The site on this target, a probable uroporphyrin-III C-methyltransferase, posed a problem of mixed chemistry: a helix bearing glutamates and an arginine lay beside nonpolar side chains and exposed loop backbone. A binder had to cover this surface without stranding charges away from water. All structures and outcomes here were computed, not measured, and real binding may differ.

Target sequence: MAKVGVRVKVKRIYWPRDPDDGPWVLVERLWPRGVRRGSVDLWMKEAAPSPELRKWFSHDPSKWEEFRTRYLEELSRNPAVEELLEIARRGNVTLVYSARDEEHNGAVVLREFLEKALEG

Starting nanobody: EVQLVESGGGLVQTGGSLRLSCTASGSLSNFILTGWYRQVPGTQYELVAGIFLLGGTLYEDSVKGRFTISRDNAKNTLYLQMNSLKPEDTGMYYCAGIIARDGDYSWGQGTQVTVSS

This is the structural model for those sequences.
Amino acid sequence: MAKVGVRVKVKRIYWPRDPDDGPWVLVERLWPRGVRRGSVDLWMKEAAPSPELRKWFSHDPSKWEEFRTRYLEELSRNPAVEELLEIARRGNVTLVYSARDEEHNGAVVLREFLEKALEG
Amino acid sequence: EVQLVESGGGLVQTGGSLRLSCTASGSLSNFILTGWYRQVPGTQYELVAGIFLLGGTLYEDSVKGRFTISRDNAKNTLYLQMNSLKPEDTGMYYCAGIIARDGDYSWGQGTQVTVSS
Repeated sequence: MAKVGVRVKVKRIYWPRDPDDGPWVLVERLWPRGVRRGSVDLWMKEAAPSPELRKWFSHDPSKWEEFRTRYLEELSRNPAVEELLEIARRGNVTLVYSARDEEHNGAVVLREFLEKALEG
Repeated sequence: EVQLVESGGGLVQTGGSLRLSCTASGSLSNFILTGWYRQVPGTQYELVAGIFLLGGTLYEDSVKGRFTISRDNAKNTLYLQMNSLKPEDTGMYYCAGIIARDGDYSWGQGTQVTVSS
């Protein structure tokens, strides 16, 4: 059953919540500094990049394409992603991230993965 | 609107067990996550344990291995088995669900758990 108006958003966790954001989902293995625990609805760290991949990437934009490829591969094998897909099928969801780089972070890759899965 | 009603709270000694129950007036499938929250001092609620639509579970780190969440969809009932209880588990426990259509919360009235040393 298709979901009319379903949107996967990406926001920096330090930005304000909007009424149509739906649940805020943190997909990072480490809790961000300066963020109160009640700020997100779901902390789904099992869907985040592996600890090895996160440490290797270290937010280095020169590593972006390899990070993206490797994280997409991790997501394709990760059963925790199925719950998040079902959430996104049912309504708007906002993936939140802590990185300052708005274009090169795990949430951007995860949105890409989810949007492609929602098309099929 | 699905209503949630908790039961099973009480007074128990350190090391003891309790089983909380939460009965919904309608289908639990209206929620993307249904779970148990406890009130952190002040105004903040903390997710203790939750079950997703497809059956995946989440646990707060301090309760892993001691608490088990489960559900019976035929009875629209959610359970929290709480073992090896500690005084720091003391608090008001709320059953809640995140509504699938809009991300809003439906909250129960709460049931008190008190763990004596």

Numbering is sequential along each chain, not by an antibody scheme. Each variant was made from the best binder so far, the baseline, and its mutations were kept only if predicted binding improved.

## Leu33 to His, Ala100 to Lys

In CDR1, Leu33 rested on the target's Leu42; in CDR3, Ala100 met the target's Arg90. Modelling His33 with Lys100 gave greatly impaired binding. No reliable pose emerged. Lost nonpolar contact or repulsion between lysine and Arg90 could have been responsible.

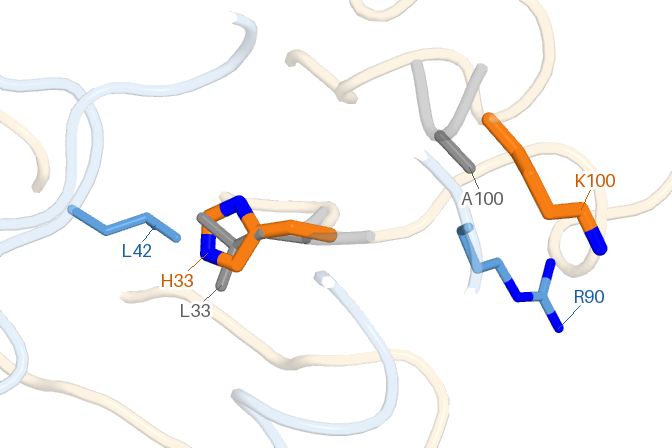
Leu33 to His and Ala100 to Lys overlaid on the baseline pose, with old side chains gray, new ones orange, and target Leu42 and Arg90 blue. Only one of the repeated predictions is pictured each time, with dashes for its possible hydrogen bonds; the discussion ignores those that don't recur across predictions.

## Leu53 to Ile, Ala100 to Gln

Leu53 in CDR2 lay against target Glu86 and Arg90, and Ala100 also touched Arg90. What the two mutations did was reduce predicted binding. Ile53 added a backbone hydrogen bond to target Glu83, while Gln100 reached target Pro23 and Ile87 and bonded to the backbone of Gly91 and Asn92. These added contacts did not explain the decline.

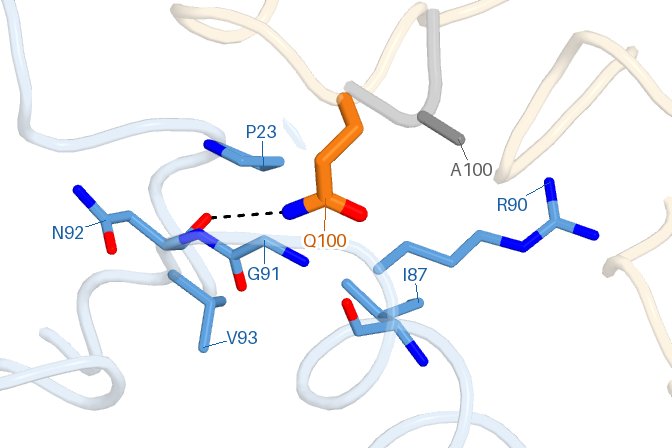
Ala100 to Gln among target Pro23, Ile87, Arg90, Gly91 and Asn92.

## Leu58 to Gln

Leu58 in CDR2 only grazed target Leu42 and Trp43. Glutamine here tended to leave computed binding alone and was set aside. It formed a hydrogen bond to the Trp43 backbone, perhaps offset by the loss of one between framework Gln44 and target Arg36.

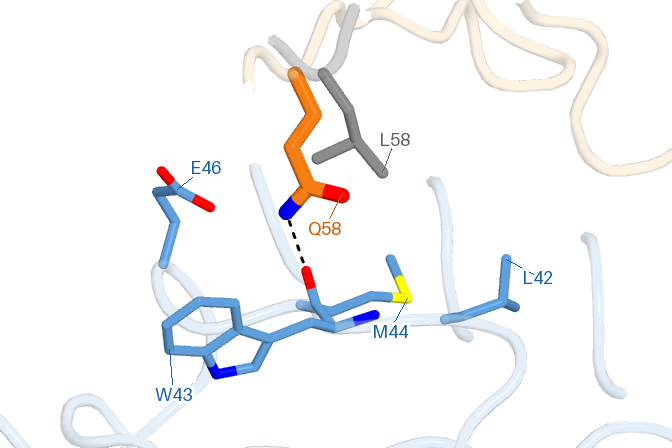
Leu58 to Gln beside target Leu42 and Trp43.

## Leu54 to Arg

Leu54 in CDR2 lay across target Glu82, Glu83 and Glu86, its backbone bonded to Glu83. The binder with arginine was a far weaker predicted hit than the baseline. It could not be placed with confidence, despite the complementary charge. Leucine's fit against the glutamates' carbon stems may have mattered more.

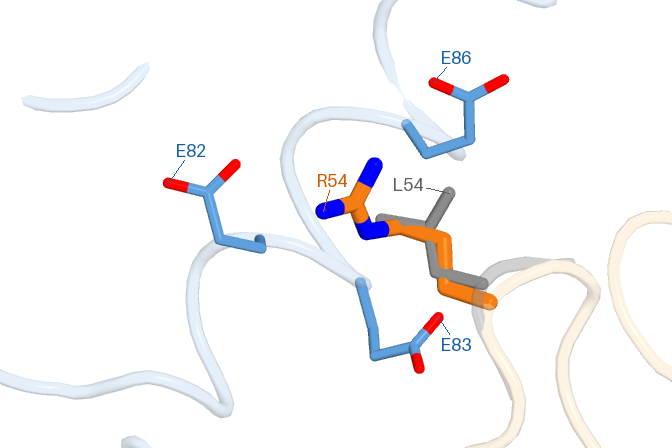
Leu54 to Arg with target Glu82, Glu83 and Glu86.

## Phe52 to Ser, Gly103 to Asp

Phe52 in CDR2 contacted target Leu42, Met44, Glu83 and Ile87, while Gly103 in CDR3 brushed target Pro23. Together, the mutations sharply decreased predicted affinity. The pose became uncertain. Stripping nonpolar cover from position 52 was a plausible cause, though the aspartate could have contributed.

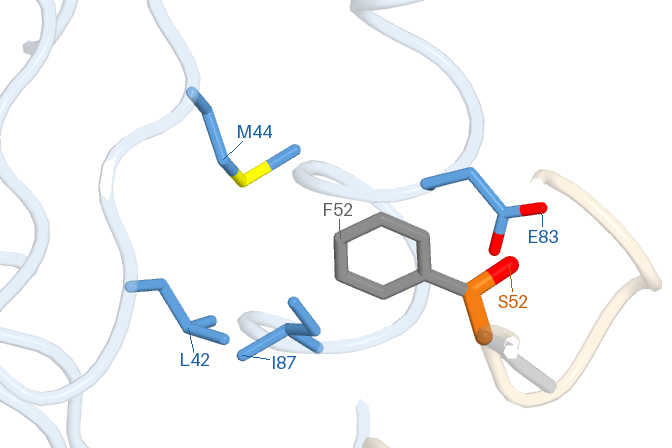
Phe52 to Ser overlaid on the baseline pose, with target Leu42, Met44, Glu83 and Ile87.

## Ile32 to Glu

Ile32 in CDR1 sat against target Pro23 and Ile87. The prediction for glutamate was severely impaired binding. No trustworthy complex resulted, probably because a carboxylate would be partly buried among nonpolar residues, close to the helix's own acids.

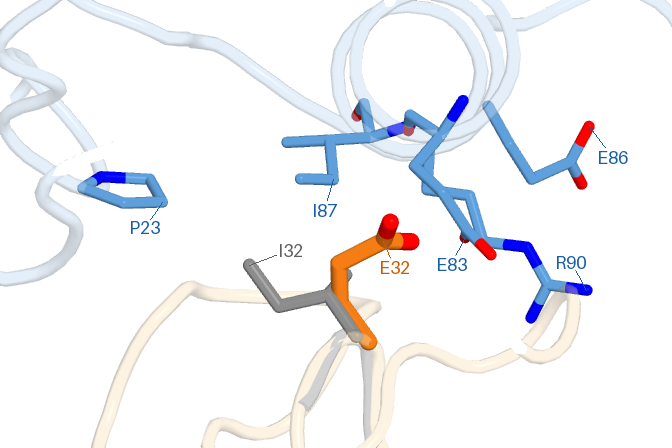
Ile32 to Glu overlaid on the baseline pose, near target Pro23, Glu83, Glu86 and Ile87.

## Phe52 to Leu

Leucine replaced the ring that spanned target Leu42, Met44, Glu83 and Ile87. Its effect was to boost predicted binding, and this variant became the baseline. Leu52 touched only Leu42 and Glu83, but the neighboring binder residue, Leu53, gained a backbone hydrogen bond to Glu83 and contact with Ile87. A smaller, still nonpolar side chain may have let CDR2 settle against the helix.

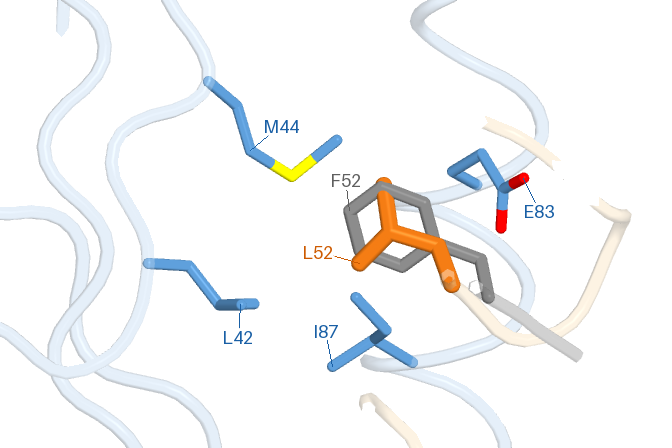
Phe52 to Leu facing target Leu42, Met44, Glu83 and Ile87.

## Leu53 to Tyr

Leu53 now leaned on target Glu86, Ile87 and Arg90. Tyrosine there tended to worsen modelled binding. It kept the backbone bond to target Glu83 and gained a hydrogen bond to Arg90, but lost Ile87. The long ring probably fitted the helix less well than an aliphatic side chain.

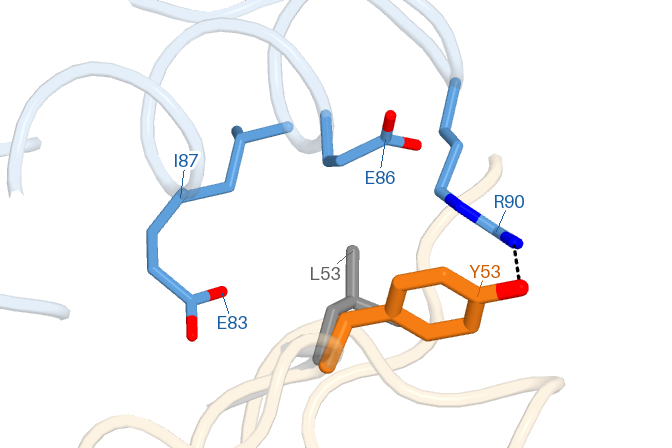
Leu53 to Tyr against target Glu83, Glu86, Ile87 and Arg90.

## Leu52 to Asn, Asp102 to Tyr

Leu52 contacted target Leu42 and Glu83, whereas Asp102 in CDR3 scarcely reached target Gly22. The double mutant was predicted to be a much weaker hit than the baseline. Its placement was unresolved. The result echoed the Ser52 variant and suggested that position 52 disfavored polar groups, although neither substitution was tried alone.

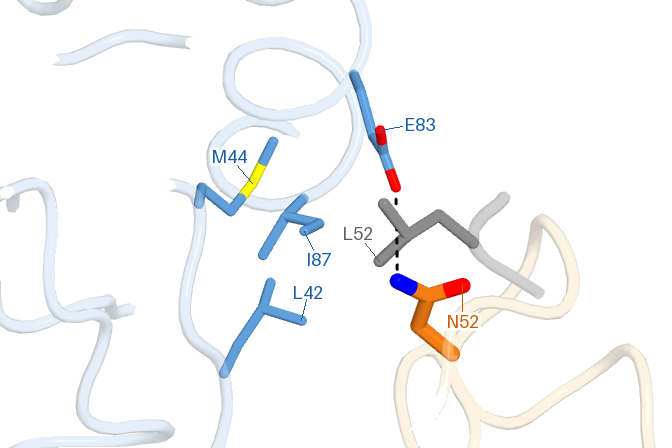
Leu52 to Asn with target Leu42, Met44, Glu83 and Ile87.

## Leu53 to Ile, Leu58 to Gln

Leu53 lay on target Glu86, Ile87 and Arg90, and Leu58 skimmed target Leu42 and Trp43. The paired change increased expected affinity, and both mutations joined Leu52 in the baseline. Ile53 kept its backbone bond to target Glu83 but lost Ile87, while Gln58 again bonded to the Trp43 backbone. Both had appeared earlier without benefit, so the gain may have depended on their pairing, on Leu52 or on the absence of Gln100.

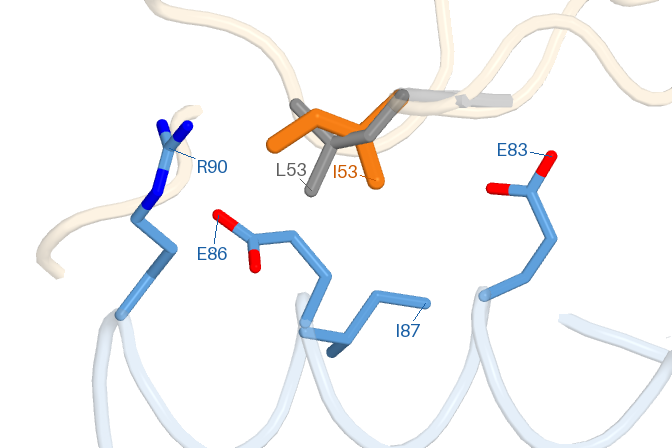
Leu53 to Ile beside target Glu83, Glu86, Ile87 and Arg90.

## Arg101 to Pro

Arg101 in CDR3 made only glancing contact with target Arg90 and Gly91. Modelling proline gave essentially unaltered binding, so arginine stayed. Pro101 remained just as peripheral, which probably explained the tolerance. Elsewhere, framework Asp61 gained a salt bridge to target Lys45, and binder Leu52 lost target Leu42.

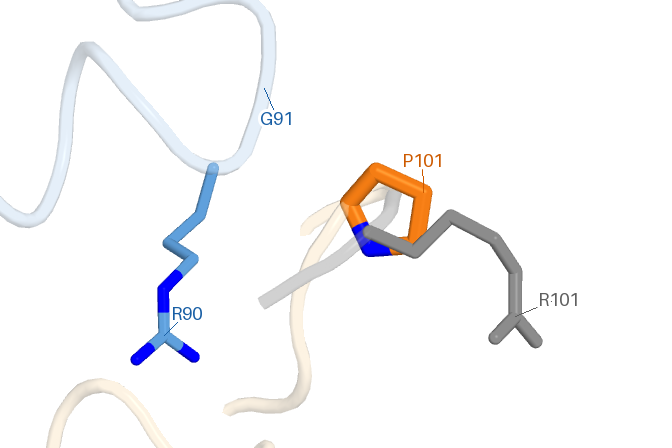
Arg101 to Pro near target Arg90 and Gly91.

## Leu54 to His

Histidine replaced the leucine covering target Glu82, Glu83 and Glu86. What it did was reduce computed binding. His54 retained those partners and the backbone bond to Glu83, so the contacts offered no clear explanation. As with arginine, a more polar side chain may have suited this position poorly.

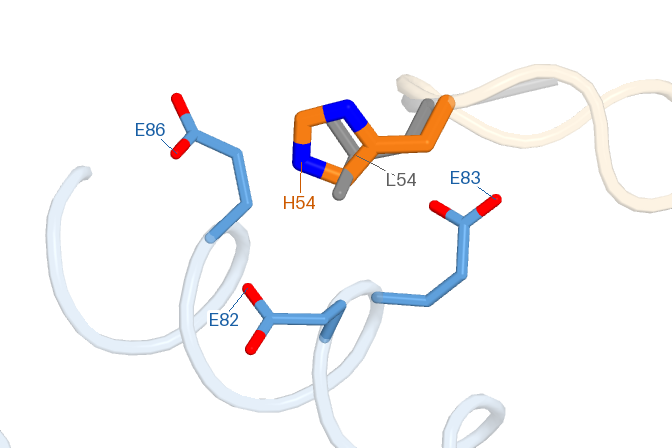
Leu54 to His across target Glu82, Glu83 and Glu86.

## Tyr105 to Arg

Tyr105 in CDR3 rested against target Asp41 and hydrogen-bonded to it. Arginine tended to leave predicted binding where it was and was not kept. It bonded to the Asp41 backbone without forming a salt bridge, apparently trading one modest interaction for another.

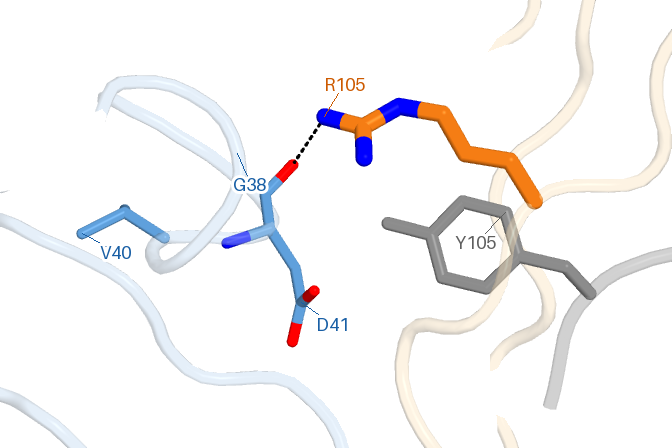
Tyr105 to Arg near target Gly38, Val40 and Asp41.

## Gly55 to Asp

Gly55 in CDR2 bonded through its backbone to target Glu83. The binder with aspartate was a comparable predicted hit, and the baseline kept glycine. The backbone bond survived, and the short side chain presumably avoided the like charge on Glu83.

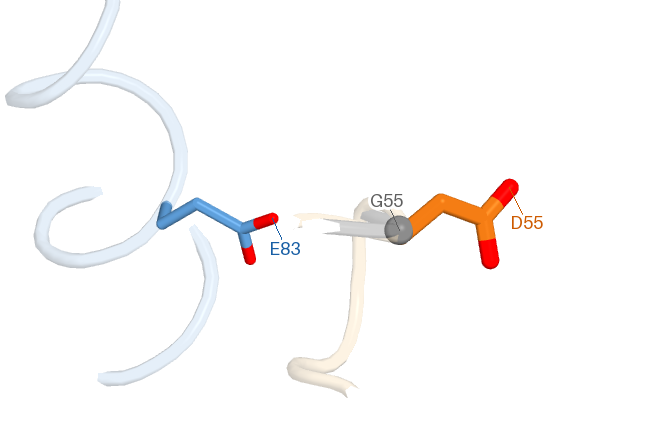
Gly55 to Asp beside target Glu83.

## Gly55 to Tyr

The same glycine, bonded to target Glu83, was next changed to tyrosine. This change decreased predicted affinity steeply. No dependable pose was found. Since aspartate had been tolerated, the likely problem was the ring's bulk crowding the loop away from Glu83.

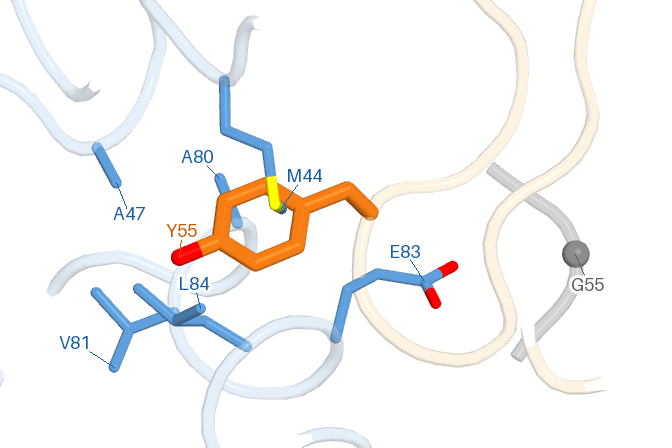
Gly55 to Tyr overlaid on the baseline pose, among target Met44, Ala47, Ala80, Glu83 and Leu84.

## Ile32 to Ala

Ile32 still contacted target Pro23 and Ile87. The prediction for alanine was improved binding, and the mutation was kept. Ala32 touched only Ile87, while binder Ile53 gained contact with that residue and binder Leu52 lost target Leu42. Trimming the side chain without adding charge may have let CDR2 sit better on the helix.

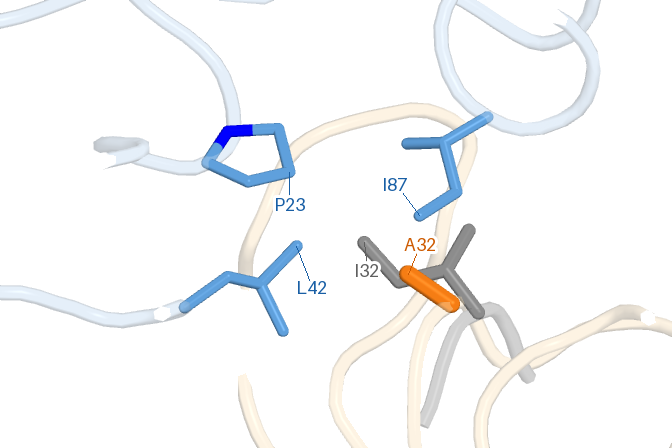
Ile32 to Ala with target Pro23, Leu42 and Ile87.

## What the target favored

The best design carried Ile32 to Ala, Phe52 to Leu, Leu53 to Ile and Leu58 to Gln. It was predicted to bind far better than the starting nanobody, with a confidently modelled interface.

Final sequence: EVQLVESGGGLVQTGGSLRLSCTASGSLSNFALTGWYRQVPGTQYELVAGILILGGTQYEDSVKGRFTISRDNAKNTLYLQMNSLKPEDTGMYYCAGIIARDGDYSWGQGTQVTVSS

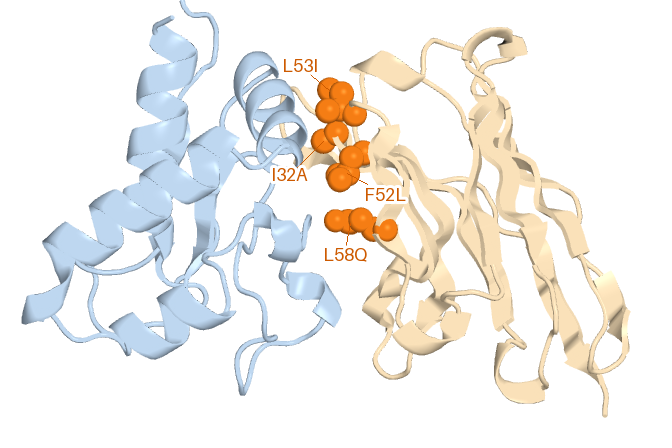
The whole final complex, with the target pale blue, the binder pale orange and the mutated side chains as orange spheres.

The predictions favored an interface built on CDR2, with the backbone of binder residues 53 to 56 hydrogen-bonded to target Glu83. Around that anchor they preferred aliphatic side chains: alanine at 32, leucine at 52 and 54, and isoleucine at 53, accompanied by Gln58 reaching the target's Trp43 backbone. Binder Leu33 and Ala100, against target Leu42 and Arg90, seemed worth retaining, though each was changed only in double mutants. Positions 101 and 105 tolerated the substitutions tried.

The predictions disfavored an acid at 32, tyrosine at 53 or 55, arginine or histidine at 54, and probably polar residues at 52. Despite the helix's many charges, compact nonpolar fit appeared to count for more than adding an opposite charge.